Student: A phenylalanine in one of the target's loops sits ringed by binder side chains. The target is an acyltransferase from Carboxylicivirga, and the binder is a 68-residue minibinder with three helices.

Target: MERRSYAFGELPTASKYKRAIRNLLLVPAWFCPVKKWRAMFHRWRGVKMGKNVEIGYMVILDNRRPELITIGDNAFVTAMSVVLTHDLSQKNMDGTETVGAIEIGEGAFIGMNCTIMPGVKIGKNSIIGSGAVLTRDTEDNSVYAGVPAKRIK

Starting binder: SSKFSEAELQVLFPGDSEYAQRPVRAFQRYVEVTDNPNSSDAERREATRAFFDAAAAYEDYLFFGKPN

Co-folded model of the target and the binder:
């Protein structure tokens, strides 16, 4: 799903009750010391994941539309990173939200405390340095870092 | 080889403690293996796993203290 602006409320979400349950699952997903179970809790919230995906502690995999996140085989999203499929910054000004699906390619490594903005596609085996803010797609087999993130290798 | 400077490594993996340096060393090995066109698929998988495991161990250290 390409990144686009929508009138707020135009693009459906899960029901308020279902979203509340899915958000309660974030607590065990954040703190469980068993990494297989952390990934399982995020998968139960609706995040699409391949095989052998690792999710670190306190990772936010979008609270509104987790099903718009796809994570390929053998990828690792490390602790405290935030993966966003939505941006509500314009809602109070013009009544819109921005929504975009996230793809994290197989074998990708997302460093600690990164922010992945809506609509970003992360290439296979890409490495994102700690603290980066990713606003654009990455190439495969590359290393990105910084705010905004840029290719450094 | 595709070496990273100390400054670049600090940007990618900030931290000076011994535990913070373990994933850095594993990352450097990973880069050496993956940048070598003669590396086998098995060597690449092994280097990737070592890097990810080192990163996971550092997470355990940060959140719960020394890993068992």
């Amino acid at each position: 799903m390409e990144r686009r602006s929508y009138a707020f409320g135009e693009l459906p979400t899960a029901s308020k009750y279902k979203r509340a349950i899915r958000n309660l699952l974030l607590v065990p997903a954040w703190f469980c010391p068993v990494k297989k179970w952390r990934a399982m809790f995020h998968r139960w919230r609706g995040v699409k994941m391949g095989k052998n995906v690792e999710i670190g502690y306190m990772v936010i995999l979008d609270n509104r539309r987790p099903e718009l996140i796809t994570i390929g085989d053998n990828a690792f999203v490390t602790a405290m990173s935030v993966v966003l499929t939505h941006d509500l910054s314009q809602k109070n000004m013009d009544g819109t939200e921005t929504v975009g699906a996230i793809e994290i390619g197989e074998g990708a490594f997302i460093g600690m405390n990164c922010t992945i903005m809506p609509g970003v596609k992360i290439g296979k085996n890409s490495i994102i340095g700690s603290g980066a803010v990713l606003t654009r797609d990455t190439e495969d087999n590359s290393v990105y870092a910084g705010v905004p993130a840029k290719r450094i290798k | 080889s595709s070496k990273f400077s100390e400054a670049e490594l600090q940007v990618l993996f900030p931290g000076d403690s011994e535990y913070a340096q373990r994933p850095v060393r594993a990352f450097q090995r990973y880069v050496e293996v993956t940048d070598n066109p003669n590396s086998s698929d098995a060597e690449r998988r092994e280097a990737t796993r070592a890097f990810f495991d080192a990163a996971a161990a550092y997470e355990d250290y940060l959140f719960f203290g020394k890993p068992n």

Tutor: That residue is the target's Phe109, part of a site made largely of loops. Every structure and outcome here is computed, not measured, with effects judged by comparing predicted interfaces. Each mutant is set against its parent, the best design so far.

Student: What happens with F4L, F52L and D60Y?

Tutor: The mutant ranks far worse, with no reliable placement on the target. In the parent, Phe4 rests on the target's Val143 and Lys153, Phe52 lies against its Phe76 and Phe109, and Asp60 hydrogen-bonds to its Tyr57. Losing either ring or that bond could be responsible.

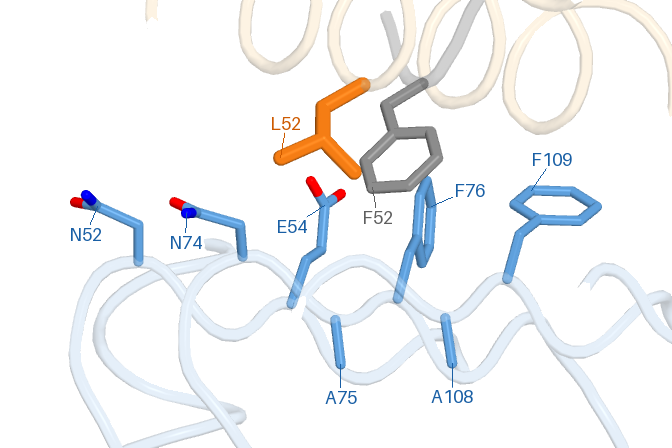
F52L near the target's Phe76 and Phe109, with the old side chain gray, the new one orange and target residues blue. These views use one predicted model apiece and draw its polar contacts as dashes; a bond that most other predictions lack is treated as absent in the text.

Student: And Y30M, F51I and F52N?

Tutor: They rank worse, and the binder's position becomes uncertain. The swaps remove rings that cover the target's Ile127, Phe109 and Phe76. Less nonpolar cover is a plausible cause, though no single swap can be blamed.

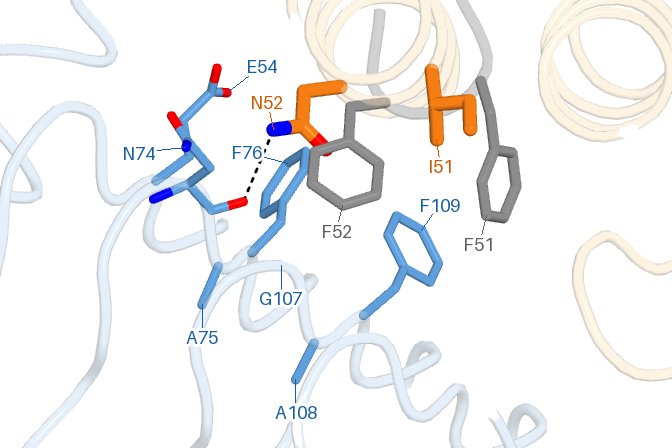
F52N and F51I beside the target's Phe76 and Phe109.

Student: What about L12S, in the first helix?

Tutor: It is predicted to be very harmful, leaving no dependable binding mode. The parent's Leu12 hydrogen-bonds through its backbone to the target's Ser130, while its side chain nestles against the target's Val143 and Ile152. Serine has the same backbone, so the missing hydrophobic bulk probably matters.

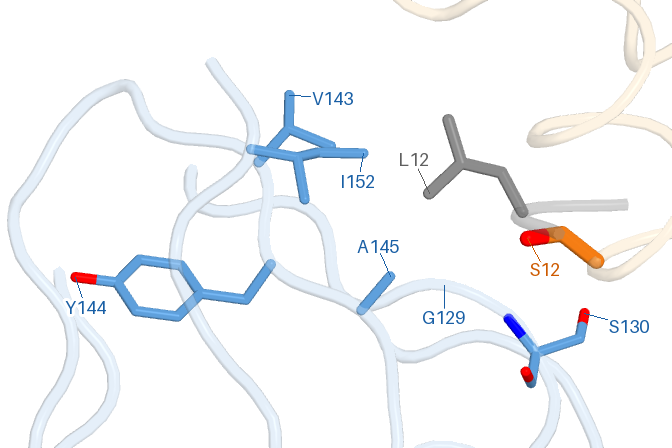
L12S, laid onto the parent's pose, near the target's Ser130, Val143 and Ile152.

Student: How do Y58H and G65Y fare?

Tutor: The pair ranks better and gives us a new parent. Tyr58 in the binder's third helix leaned on the target's Met112, which the smaller histidine only grazes. Position 65, in the binder's tail, makes no lasting contact before or after. These contacts don't explain the gain.

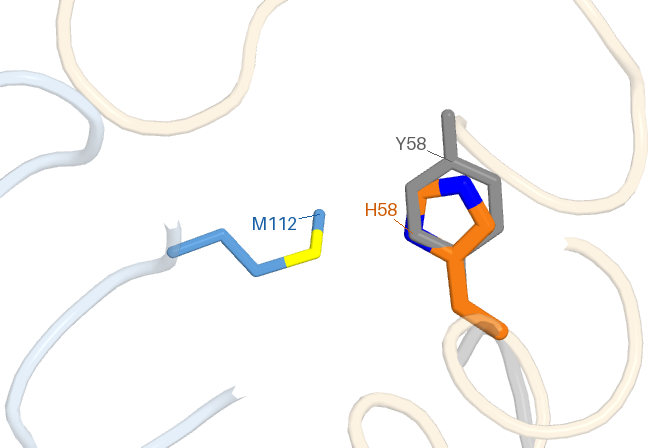
Y58H beside the target's Met112.

Student: What does L12N do?

Tutor: It ranks far worse, and the prediction settles on no clear complex. Asparagine is close to leucine in size, but its polar amide is presumably a poor partner for the target's Val143 and Ile152.

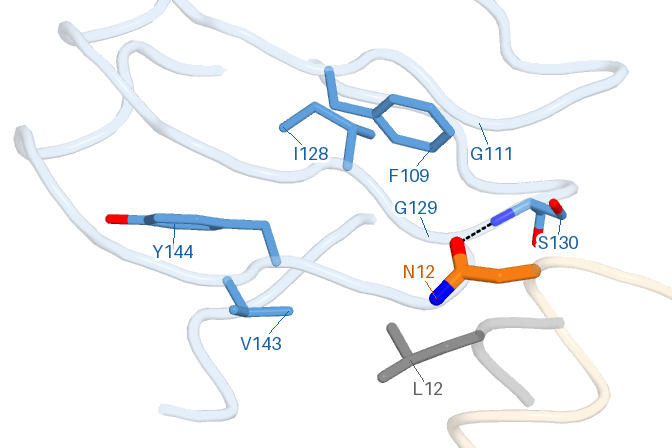
L12N near the target's Gly129, Ser130 and Val143.

Student: And E59V, in the third helix?

Tutor: The prediction is large harm, with no trustworthy pose. The parent's Glu59 lies along the target's Tyr57, Phe76, Thr78 and Ala79, and hydrogen-bonds to the Ala79 backbone. Valine is shorter and has no polar tip, so it likely loses both reach and bond.

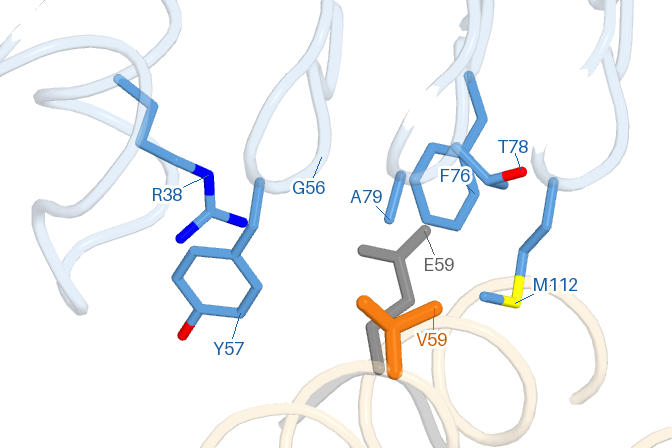
E59V among the target's Tyr57, Phe76, Thr78 and Ala79.

Student: Suppose we combine F51E, A56Y and K66L.

Tutor: That ranks far worse and cannot be placed reliably. A charge replaces the ring against the target's Phe109, and a bulky tyrosine replaces the alanine against its Phe76. Either could disrupt packing. The binder's Lys66 had no regular partner.

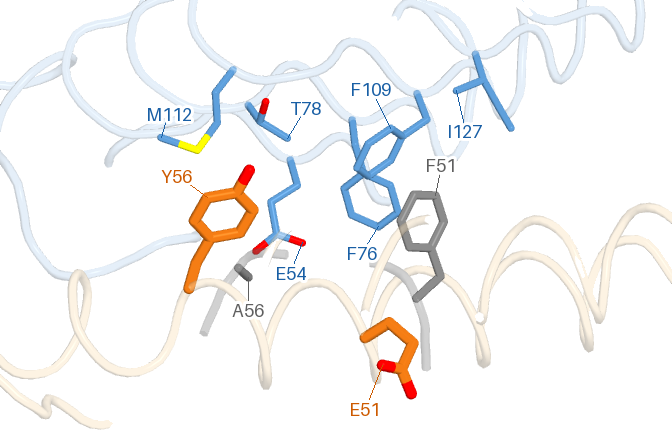
A56Y and F51E near the target's Phe76 and Phe109.

Student: What of L12G with L62D?

Tutor: Together they are predicted to be very harmful, and the binding mode is unresolved. Glycine removes the side chain that meets the target's Val143 and Ile152, while aspartate brings a charge where leucine touched its Met112. The first swap might suffice, judging by serine and asparagine there.

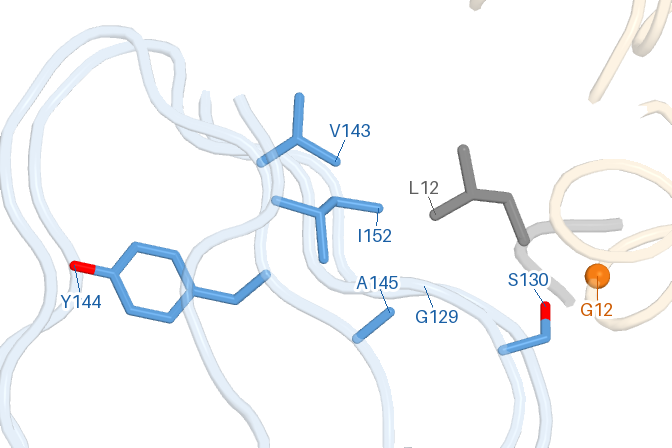
L12G near the target's Ser130, Val143 and Ile152.

Student: How does P23Q rank?

Tutor: Better, so it is carried forward. The proline, in the binder's second helix, had no stable contact, and glutamine just brushes the target's Phe109. So light a touch explains little. Glutamine may help by restoring the backbone NH that proline lacks, steadying the helix.

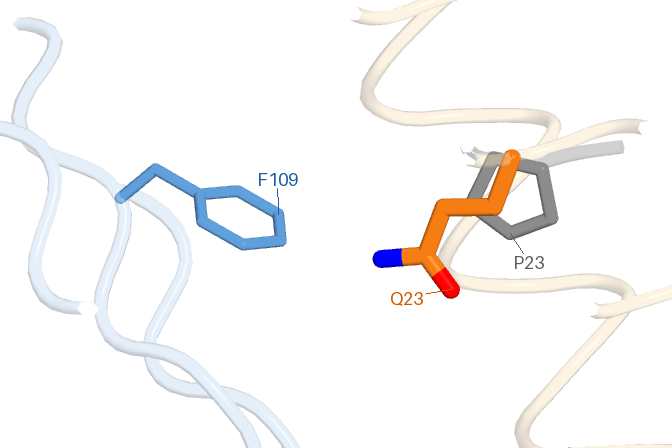
P23Q near the target's Phe109.

Student: What about L12M?

Tutor: It ranks worse. Methionine keeps the backbone bonds to the target's Ser130 and the contact with its Ile152, but trades Val143 for Gly129. The binder's Phe13 also comes off the target's Phe109. Being hydrophobic seems to preserve the pose, while leucine's branched shape apparently fits more closely.

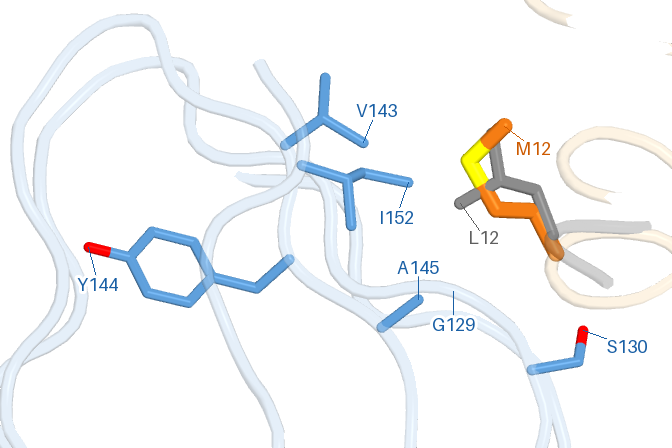
L12M near the target's Gly129, Ser130, Val143 and Ile152.

Student: And F13D with R49K?

Tutor: This mutant ranks far worse. Aspartate gives up the ring's contact with the target's Phe109. Lysine loses the arginine's salt bridge to the target's Glu54, though it also escapes the like charge of its Lys35. The binder's Phe4 and Leu12 leave the target's Ile152, and Leu12 loses a backbone bond to its Ser130, suggesting that this whole end loosens.

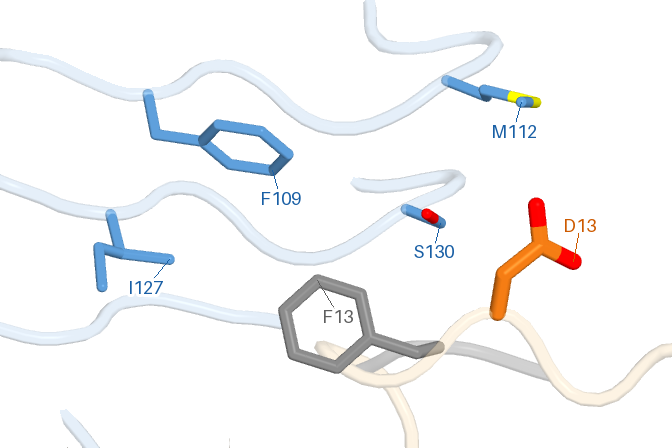
F13D near the target's Phe109 and Ser130.

Student: What comes of K3N and T34M?

Tutor: They are predicted to be harmless but no help, so the parent stays. Neither position had a firm contact in this parent. Asn3 now makes a backbone hydrogen bond to the target's Lys153 and Met34 skims its Asn125, but the binder's Asp35 loses its salt bridge to Lys153. The changes may cancel.

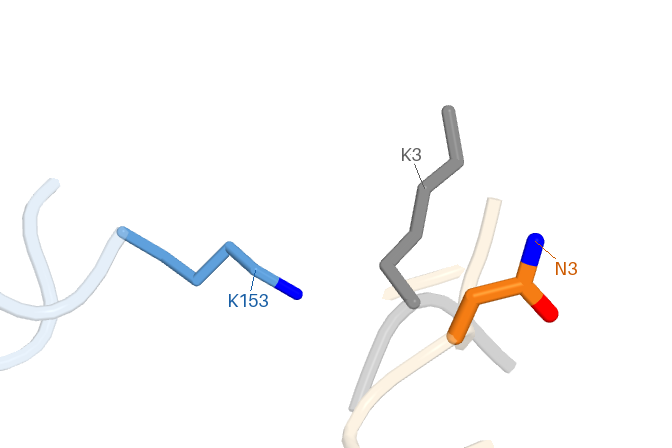
K3N beside the target's Lys153.

Student: Consider Q28E, F52L and E59I.

Tutor: They rank far worse, with no credible docking. The binder's Gln28 had no steady partner, but Phe52 covered the target's Phe76 and Phe109, and Glu59 bonded to its Ala79 backbone. Isoleucine, like valine, cannot make that bond, although the lost ring may contribute too.

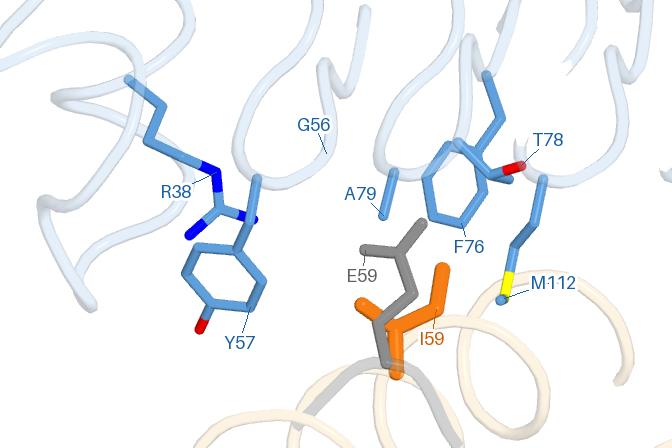
E59I among the target's Tyr57, Phe76, Thr78 and Ala79.

Student: How about V31I and L62I?

Tutor: The ranking is about level, and neither is kept. Position 31 shifts its faint touch from the target's Lys153 to its Ile127, and Ile62 meets the target's Met112 as leucine did. Lys153 gains a bond to the binder's Lys3 backbone and loses the bridge to its Asp35. Similar nonpolar side chains seem tolerated here.

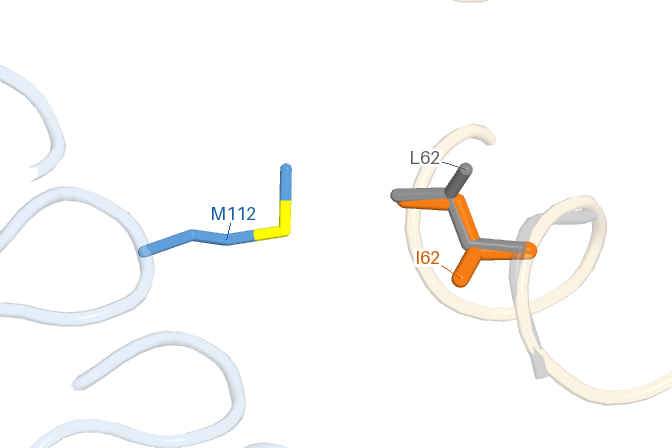
L62I against the target's Met112.

Student: What happens with V11I, T34M and F64G?

Tutor: The combination is predicted to be helpful and becomes the parent. Ile11, like valine, only grazes the target's Ser130 and Ala145, and position 34 stays unengaged. Gly64 gives up the ring's contact with the target's Tyr57, but the binder's Tyr65 now settles on that tyrosine and the target's Pro33, hydrogen-bonding to its Phe31 backbone. Glycine may let the tail turn into place, though nothing isolates that swap.

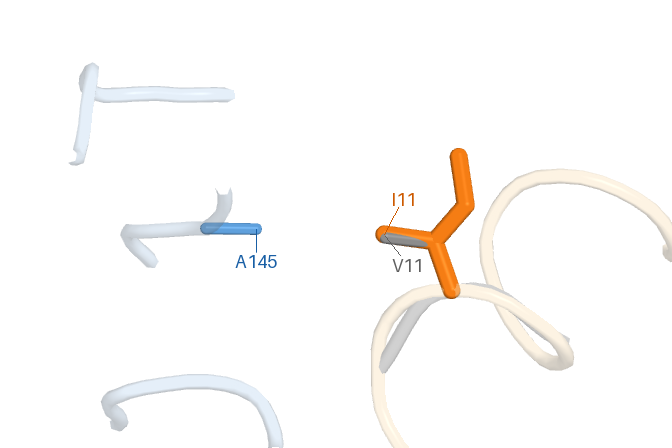
V11I near the target's Ala145.

Student: And F27H, in the second helix?

Tutor: It ranks far worse. Histidine still touches the target's Ile127, reaches its Asn125 and hydrogen-bonds to its Gly107 backbone. The binder's Tyr30 gains a bond to the target's Asn74, and its Leu12 and Gln23 add packing. However, Tyr30, Phe4 and Pro14 lose their packing on the target's Ile127, Ile152 and Ser130, respectively. The more polar ring seems to shift the binder into a poorer fit, despite the new bonds.

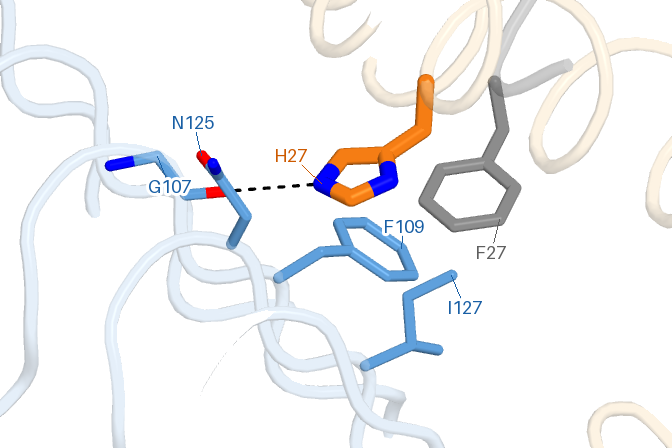
F27H, with the parent laid onto the new pose, near the target's Gly107, Asn125 and Ile127.

Student: What about P14V, L62Y and Y65F?

Tutor: Those are predicted to be harmful. Val14 has less contact with the target's Ser130 than proline had, while Tyr62 still covers its Met112. Phe65 stays on the target's Tyr57 but, lacking a hydroxyl, loses the bond to its Phe31, along with the Pro33 contact. The binder's Phe13 also leaves the target's Phe109. Any of these could contribute.

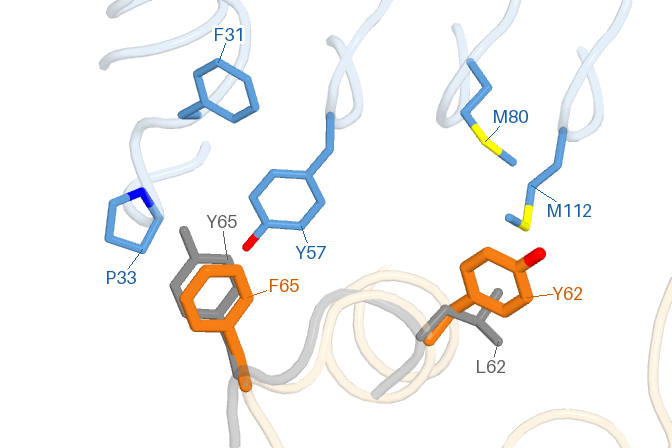
Y65F and L62Y near the target's Phe31, Pro33, Tyr57 and Met112.

Student: How do F27L, Y30F and F52M rank?

Tutor: Far worse, with the binder's placement in doubt. The parent's Phe27 and Tyr30 cover the target's Ile127, and Phe52 spans its Phe76 and Phe109. All the replacements are hydrophobic, which suggests that shape, or the tyrosine's hydroxyl, also counts.

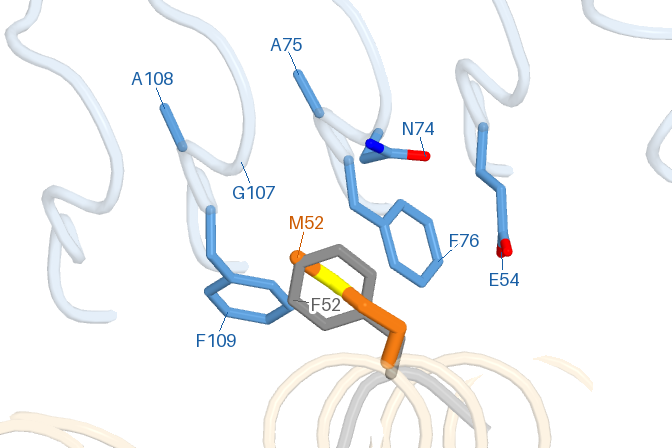
F52M beside the target's Phe76 and Phe109.

Student: And A57Q?

Tutor: It makes no real difference to the ranking and is not kept. Neither side chain at this third-helix position engages the target, which probably explains the indifference.

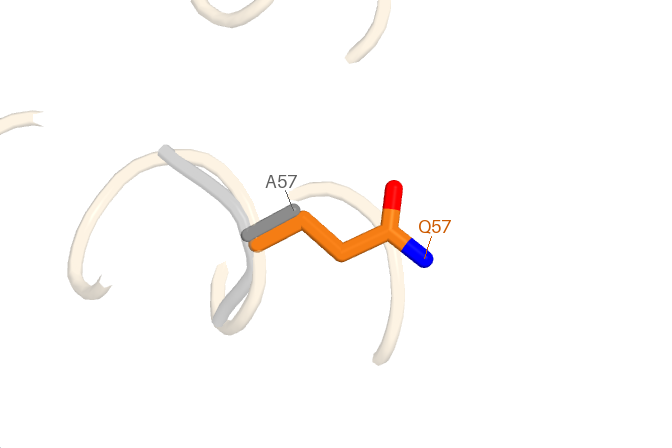
A57Q, with no target residue close enough to be drawn.

Student: Which design comes out best?

Tutor: The one carrying V11I, P23Q, T34M, Y58H, F64G and G65Y. It ranks far better than the start, and its interface is predicted with confidence.

Best design: SSKFSEAELQILFPGDSEYAQRQVRAFQRYVEVMDNPNSSDAERREATRAFFDAAAAHEDYLFGYKPN

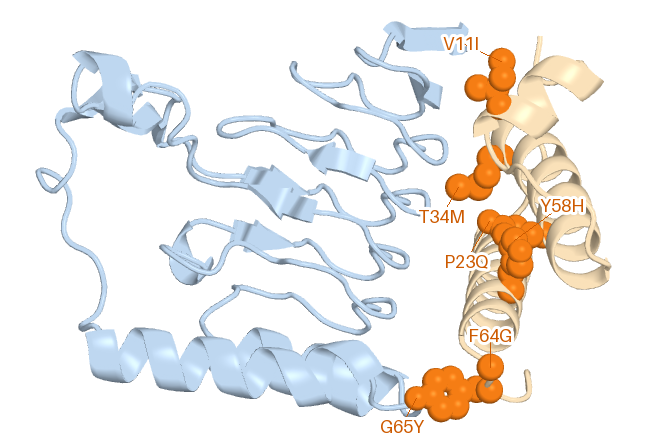
The final complex, with the target pale blue, the binder pale orange and side chains that differ from the start as orange spheres.

Student: So what does this target want from a binder?

Tutor: The predictions favor three features most clearly, each supported by single swaps. Binder position 12 wants leucine against the target's Val143 and Ile152, with its backbone bonded to the target's Ser130. Position 27 wants phenylalanine on the target's Ile127. Position 59 wants glutamate, reaching the target's Ala79 backbone.

Combined swaps more tentatively favor binder phenylalanines at 13, 51 and 52 around the target's Phe109, Tyr30 on its Ile127, and a small residue at 56 against its Phe76. They also favor Gly64 followed by Tyr65, whose ring and hydroxyl engage the target's Tyr57, Pro33 and Phe31. The binder's Phe63 covers the target's Tyr57 and Met80 but is never varied. Glutamine is preferred to proline at binder position 23, and leucine or isoleucine serves at 62.

The predictions argue against small or polar residues at 12, nonpolar branched ones at 59, and trading the central aromatic packing for new hydrogen bonds. The predicted gains come from the margins of the interface, with its core left intact.